Editing a nanobody against a putative nickel-responsive regulator

The nanobody covered a helix, a neighbouring strand and the loop between them on a putative nickel-responsive regulator from the TACK group. This surface combined acidic side chains, a largely nonpolar patch and exposed backbone. All structures and binding outcomes here were predicted from models of the two proteins together, not measured.

Target sequence: MSCLWKDIKPADTNILPMGKIIRAGVSFPEELLKSFDEIVEELNLGSRSRGIQEAMRTFISLNAWRLPGNQELAGAILIHYSHEERGLDERLIDVQHEFLDIIPSMMHIHLSEDSCLQIIVVRGKASRVRELIKELRRVGKLKQLNHLLIPTY

Starting nanobody: ELQLVESGGGLVQAGGSLTVSCAASGRGGRRVFMGWSRQAPGKERELVAGIDDRGRIKYADSVKGRFTISRDNAKNTLYLQMNSLKPEDTAMYYCAAYVAYDLSPGTSLYPYYWGQGTQVTVSG

A model of the two together, with the target as the first chain:
Amino acid sequence: MSCLWKDIKPADTNILPMGKIIRAGVSFPEELLKSFDEIVEELNLGSRSRGIQEAMRTFISLNAWRLPGNQELAGAILIHYSHEERGLDERLIDVQHEFLDIIPSMMHIHLSEDSCLQIIVVRGKASRVRELIKELRRVGKLKQLNHLLIPTY
Amino acid sequence: ELQLVESGGGLVQAGGSLTVSCAASGRGGRRVFMGWSRQAPGKERELVAGIDDRGRIKYADSVKGRFTISRDNAKNTLYLQMNSLKPEDTAMYYCAAYVAYDLSPGTSLYPYYWGQGTQVTVSG
């Protein structure tokens, strides 16, 4: 099986060298795979195998904050919160001042009279990003905190 | 775009004093925070002193009582007066600003801006 990929010329020489191809059997609930295959077609990914590879990369990215502490990450942290808790805006910003080495910018959006969203852009080591998330959660009662982070190999 | 230019660095004897300045120019926004960070060779950048738009001032423990941050709003200039300097204060000193720009009703962008730095060297 590994010999087959060596016999196939890459379509684009700018693509990173392909690694060793491993074959493994997997099983899926029928409706899950049906839904997945529809998305693979809609996104024009070319094959189920390529679709699964993209899904695996996405899963790794969503969990990148759990990677080793010196792994470089980039992405965003989203914080949804209420104005009802006094000083919450100020406390969230005060935390960010302590992490200026990994925060190039933030966007603040008033969603309604009493709720806000902060989108915090981050770039830095996984250990620093984890510490930032921890300190942001300690500031007060948040409605939601989410993040999307990618490793920047 | 906001530009920050530091000046006033140099060589000074241990126990001496020095003032560094940061001139701000260009497209203005609301300066939510301004401060001084330093970076010694082989070390991480650390916040030394900061002042926010409400006038609240913070200092790192290592400089408390020796350094004084101040600003002159008429000249758009931030100052750091450094007294009782020690060899361990040797670093590149960077001015930083956290600025709010209102993009549309209810939407603001907060970029960080940095200067190119000014070298402070404490000998002896």

Residues are numbered sequentially along each chain, not by an antibody scheme. At the start, the binder's second recognition loop, CDR2, formed salt bridges with target helix residues E90 and D94. Its CDR3 ran along the target strand, making backbone hydrogen bonds with target P104, M106, H108 and H110. Each step was made on the best design so far, called the template, and compared with it.

1. The first edits were V32→L/K58→R. Binder V32, in CDR1, had grazed target I93, and binder K58, in CDR2, had made marginal contact with target D94. Computed binding went down sharply, and the variant could not be placed reliably on the target. Such light contacts did not explain so large a loss from two conservative edits.

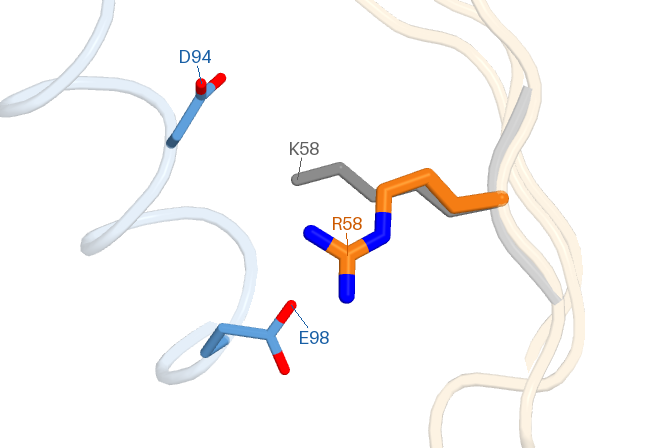
K58→R is overlaid on the template's pose near target D94 and E98, with the old side chain gray, the new one orange and target residues blue. Dashes in these pictures mark polar contacts in a single prediction; the discussion ignores those that don't recur across predictions.

2. S108→Y/Y110→D changed two CDR3 residues. Binder S108 had paired its backbone with target H108, while binder Y110 had paired with target M106 and rested against target M106 and H108. The modelled interaction became much weaker, and no dependable pose emerged. Replacing a packed ring with a charge was a plausible cause, though neither edit was tested alone.

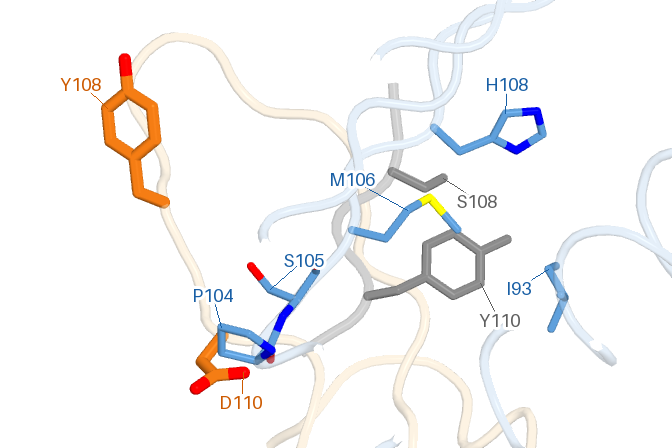
S108→Y/Y110→D is overlaid on the template's pose beside target I93, M106 and H108.

3. R54→Y/Y110→S replaced the CDR2 arginine that formed a salt bridge with target E90, along with the ring lying against target M106 and H108. The pair was expected to hurt greatly. The model gave no trustworthy arrangement, and the loss of the charge, the ring or both could have been responsible.

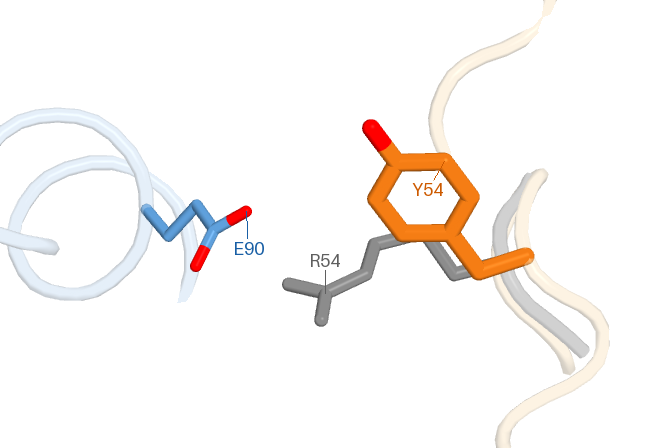
R54→Y is shown on the template's pose next to target E90.

4. In F33→M/L103→T, the CDR1 phenylalanine had packed against target H97, and the CDR3 leucine had only brushed target M107. These edits were expected to reduce affinity severely, and the binder's position became uncertain. Flexible methionine may have been a poor substitute for a flat ring against histidine, but its effect was not isolated.

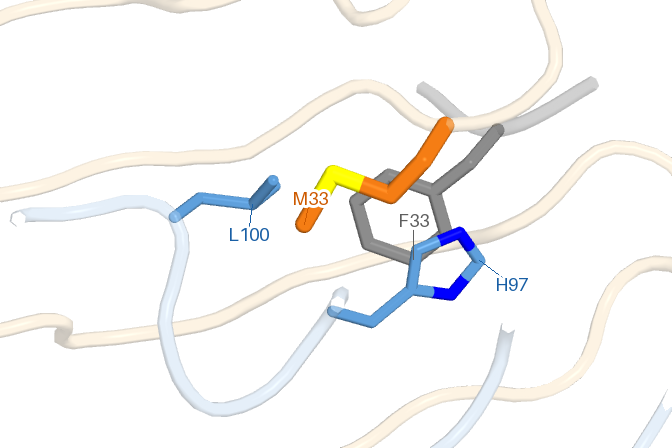
F33→M is shown with target H97 and L100.

5. R56→K/T107→Y altered the binder arginine paired with target D94 and the CDR3 threonine resting on target M107. Computed binding went down. The lysine kept the salt bridge, whereas the tyrosine lay against target I109 instead of M107, suggesting that a large ring could not occupy the threonine's place.

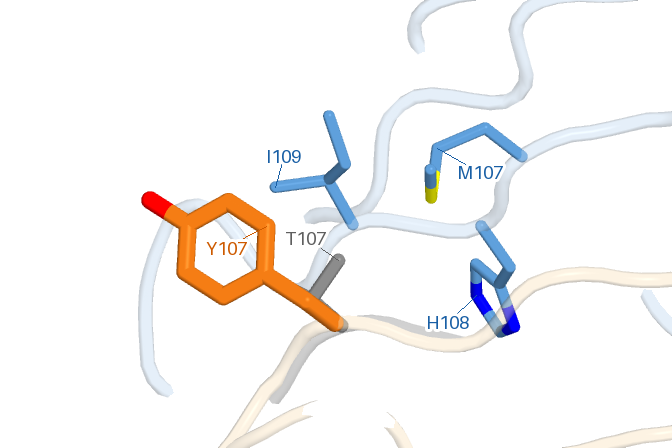
T107→Y is shown with target M107, H108 and I109.

6. T107→Y was next made alone, again replacing the threonine on target M107. The modelled interaction got weaker. Tyrosine once more reached target I109, and added packing between binder R54 and target E90 did not compensate. This edit was therefore unfavourable by itself, perhaps because the ring fitted poorly beside the paired strands.

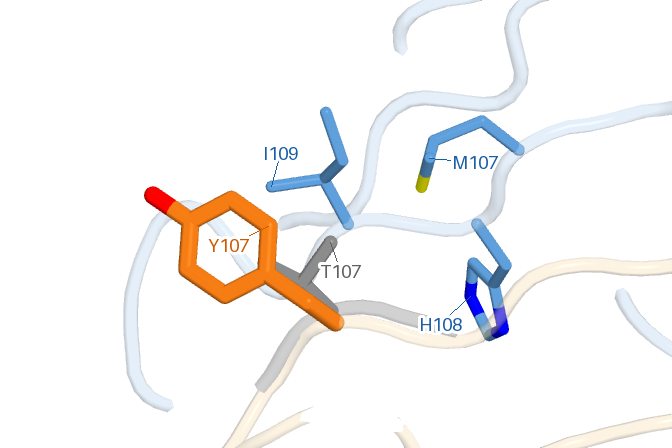
The single edit T107→Y appears beside target M107, H108 and I109.

7. Y112→E replaced a CDR3 tyrosine that leaned on target L100 and shared a backbone hydrogen bond with target P104. Computed binding fell steeply, leaving the starting design as the template. No reliable complex was obtained, but a carboxylate probably suited this nonpolar loop poorly, since burying a charge costs it favourable contact with water.

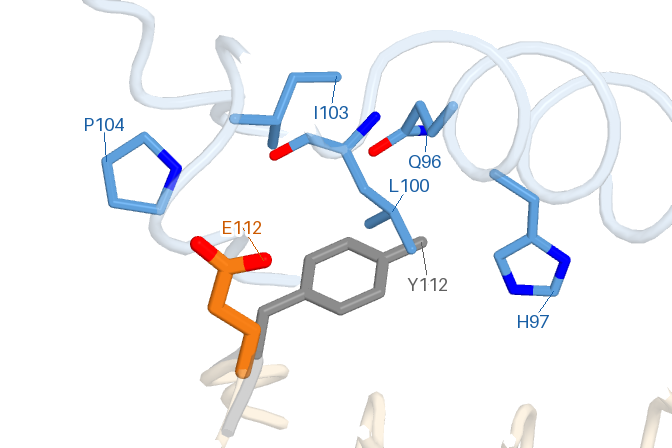
Y112→E is shown among target H97, L100, I103 and P104.

8. S108→K/P111→L changed the binder serine paired with the backbone of target H108 and a binder proline that skimmed target P104 and S105. The edits were expected to enhance affinity, and both entered the template. Lysine kept the backbone bond, and leucine touched the target as lightly as proline had. Binder R54 gained packing against target E90, while binder L109 lost its packing against target M107. These shifts did not clearly explain the gain or assign it to either edit.

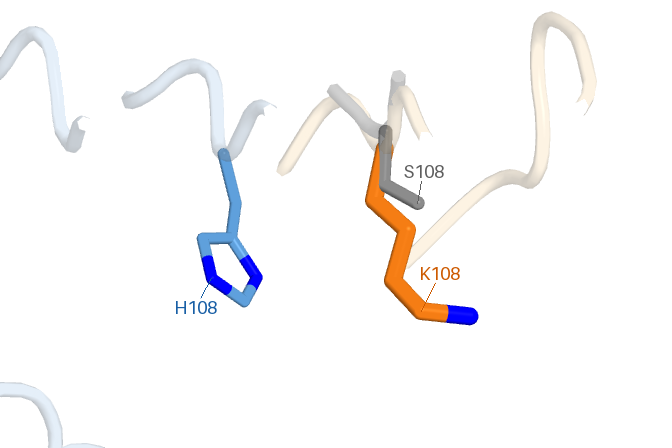
S108→K is shown opposite target H108.

9. The next edits were K58→Q/T107→S. In this template, binder K58 formed a salt bridge with target E98, and binder T107 still rested on target M107. The modelled interaction weakened greatly. Glutamine made only a hydrogen bond to target E98, while serine contacted target I109 and hydrogen-bonded to the backbone of target H110. Binder L103 settled against target M107, but binder G106 lost its backbone bond to target H110. The missing charge pair and disturbed strand pairing may both have contributed.

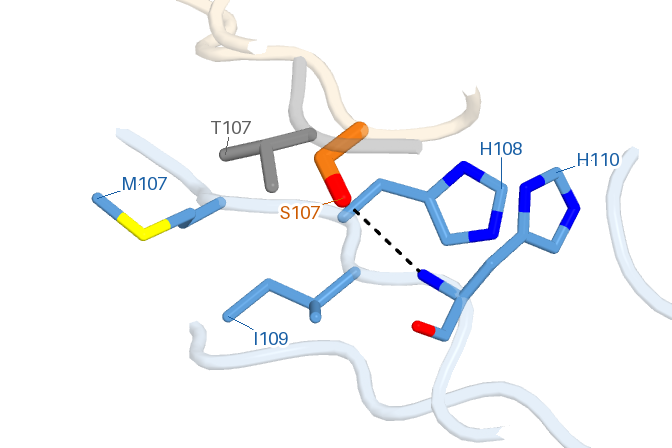
T107→S is shown along target M107, H108, I109 and H110.

10. L109→T replaced a CDR3 leucine that now lay only loosely against target M106 and M107. The edit was expected to hurt. Threonine made the same faint contacts, so the interface offered no clear explanation. Leucine may have helped to shape the binder's own loop.

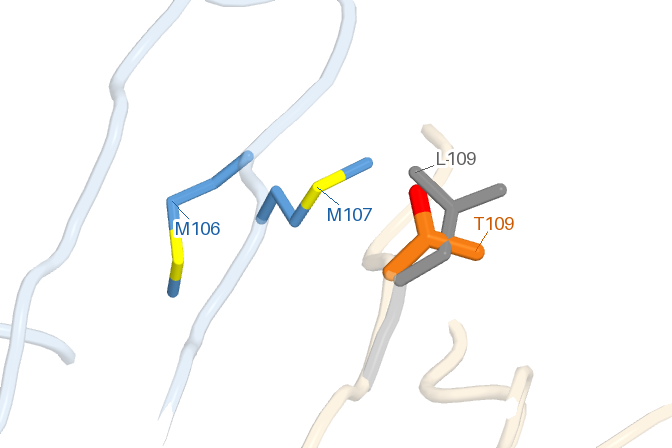
L109→T is shown near target M106 and M107.

11. Y110→F/L111→I edited neighbours in CDR3. The tyrosine had packed against target I93 and M106 and bonded to the latter's backbone, while the leucine had grazed target P104 and S105. Computed binding went up, and the variant became the template. Phenylalanine kept the tyrosine's contacts and added target H108, while isoleucine remained peripheral. Binder Y98 regained packing against target I93, and binder Y112 gained a hydrogen bond to the backbone of target H97. A ring without a hydroxyl may have suited the nonpolar patch, or isoleucine may have favoured an extended backbone.

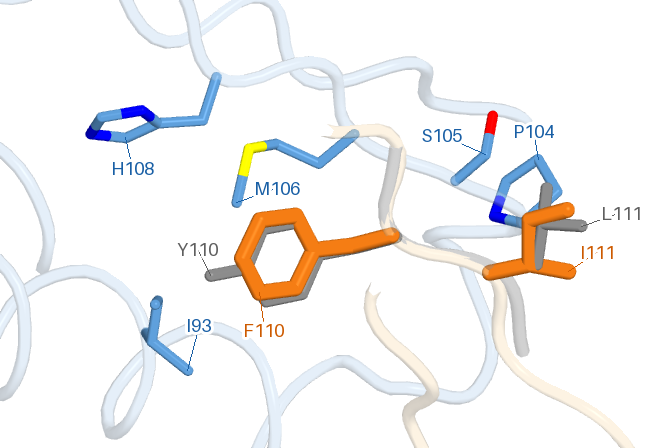
Y110→F/L111→I is shown with target I93, P104, S105, M106 and H108.

12. K108→D/Y112→W replaced the binder lysine paired with target H108 and a tyrosine with many partners. That tyrosine had packed against target H97, L100 and I103 and hydrogen-bonded to target Q96, H97 and P104. The edits were expected to reduce affinity. Both positions kept their backbone pairing. Tryptophan retained the packing and bonded to the backbone of target I103, but the hydrogen bonds to the helix disappeared, as did binder Y98's packing against target H97. Either the larger ring or the charge reversal could have been the cause.

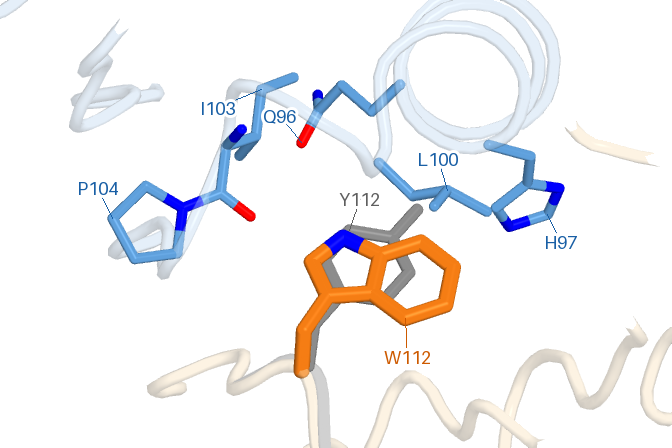
Y112→W is shown among target Q96, H97, L100, I103 and P104.

13. In Y98→W/K108→R, the CDR3 tyrosine had lain against target I93 and H97 and hydrogen-bonded to target Q96, and the lysine had paired with target H108. The modelled interaction got weaker. Arginine preserved the backbone bond, while tryptophan touched target Q96, H97, L100 and M106 without the hydrogen bond. Despite some added packing elsewhere, binder F110 lost its hold on target I93 and H108, suggesting that the bigger ring crowded it.

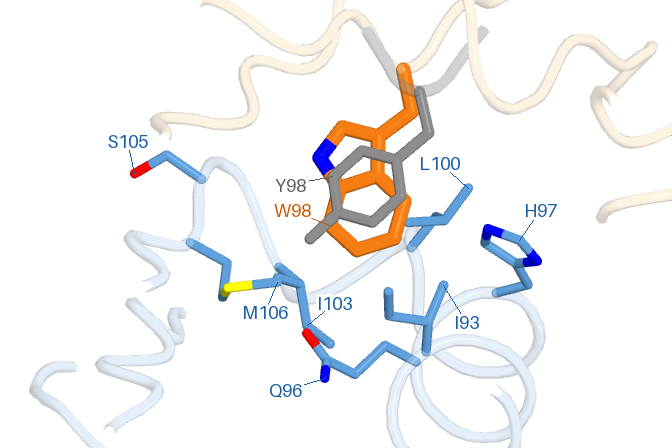
Y98→W is shown with target I93, Q96, H97, L100 and M106.

14. Y112→P removed the binder tyrosine that hydrogen-bonded to target Q96, H97 and P104 and packed against target H97, L100 and I103. Computed binding rose sharply, and the edit was carried forward. Proline nestled against target L100, I103 and P104 with none of those hydrogen bonds. Binder F33, L47 and Y98 gained packing against target L100, E98 and Q96, respectively, although Y98 left target H97. The compact, rigid ring probably fitted the nonpolar loop and let surrounding residues settle closer.

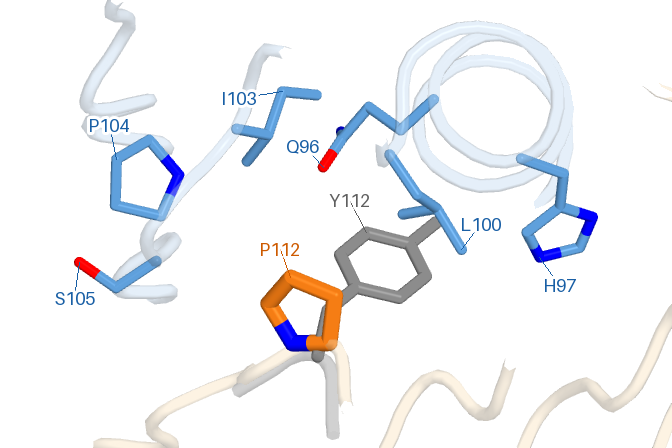
Y112→P is shown with target Q96, H97, L100, I103 and P104.

15. T107→V/K108→E changed the binder threonine on target M107 and the lysine paired with target H108. Computed binding stayed about level, and the template was retained. Valine touched both target M107 and I109, and glutamate kept the backbone bond while adding another hydrogen bond to target H108. Both edits may have been tolerated, valine being shaped like threonine, or their effects may have cancelled.

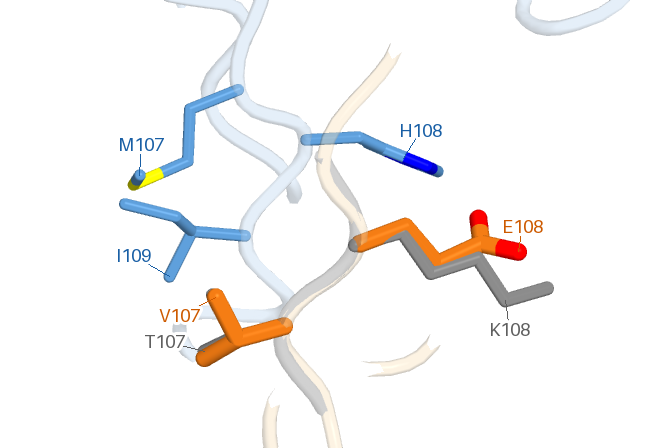
T107→V/K108→E is shown along target M107, H108 and I109.

16. K108→E/P112→F replaced the same lysine and the binder proline seated on target L100, I103 and P104. The pair was expected to reduce affinity greatly. Glutamate again made its extra bond to target H108. Phenylalanine restored backbone pairing with target P104 but lost target I103, and binder framework residues L47 and W114 lost packing against target E98 and D101, respectively. Given step 15, removing proline was the likelier cause, though it was not isolated.

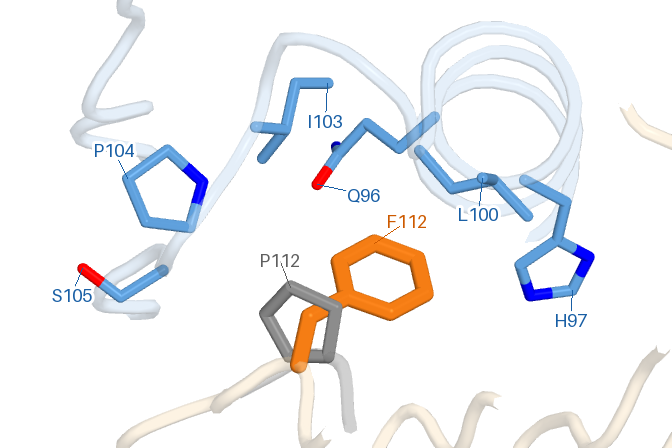
P112→F is shown among target H97, L100, I103 and P104.

The best design came from step 14. It carried S108→K/Y110→F/P111→I/Y112→P relative to the start, had a confidently modelled interface, and was predicted to bind far more strongly.

Final nanobody: ELQLVESGGGLVQAGGSLTVSCAASGRGGRRVFMGWSRQAPGKERELVAGIDDRGRIKYADSVKGRFTISRDNAKNTLYLQMNSLKPEDTAMYYCAAYVAYDLSPGTKLFIPYWGQGTQVTVSG

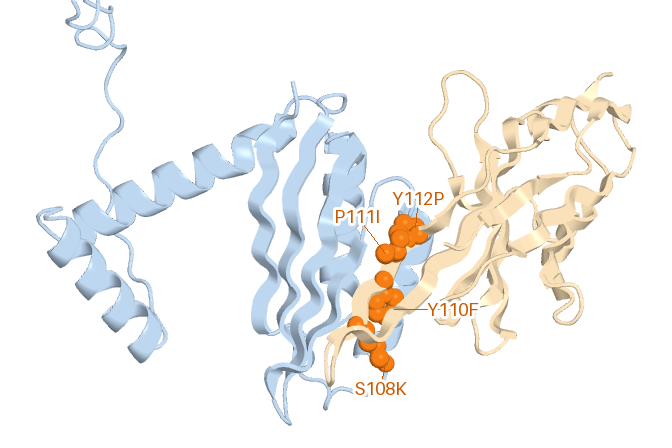
The final complex is shown with the target pale blue, the binder pale orange and side chains that differ from the start as orange spheres.

For this target, the predictions favoured a CDR3 that paired with the exposed strand, joining binder positions 106, 108 and 110 to the backbone of target H110, H108 and M106. Position 108 kept that bond with varied side chains, whereas 107 did best with a small branched residue such as threonine. The preferred design placed phenylalanine at 110 against target I93, M106 and H108, with isoleucine beside it at 111. The clearest single gain came from proline at 112, against the target's nonpolar loop.

Along the helix, the favoured binder kept F33 against target H97 and L100, Y98 hydrogen-bonded to target Q96, and positive residues at 54, 56 and 58 near the target's acidic side chains, although none of these positions was varied alone. The predictions argued against glutamate at binder 112, tyrosine at 107 and threonine at 109, and, from paired edits, against small polar residues at 110 and tryptophan at 98. Overall, they favoured close fit over added bulk or extra hydrogen bonds.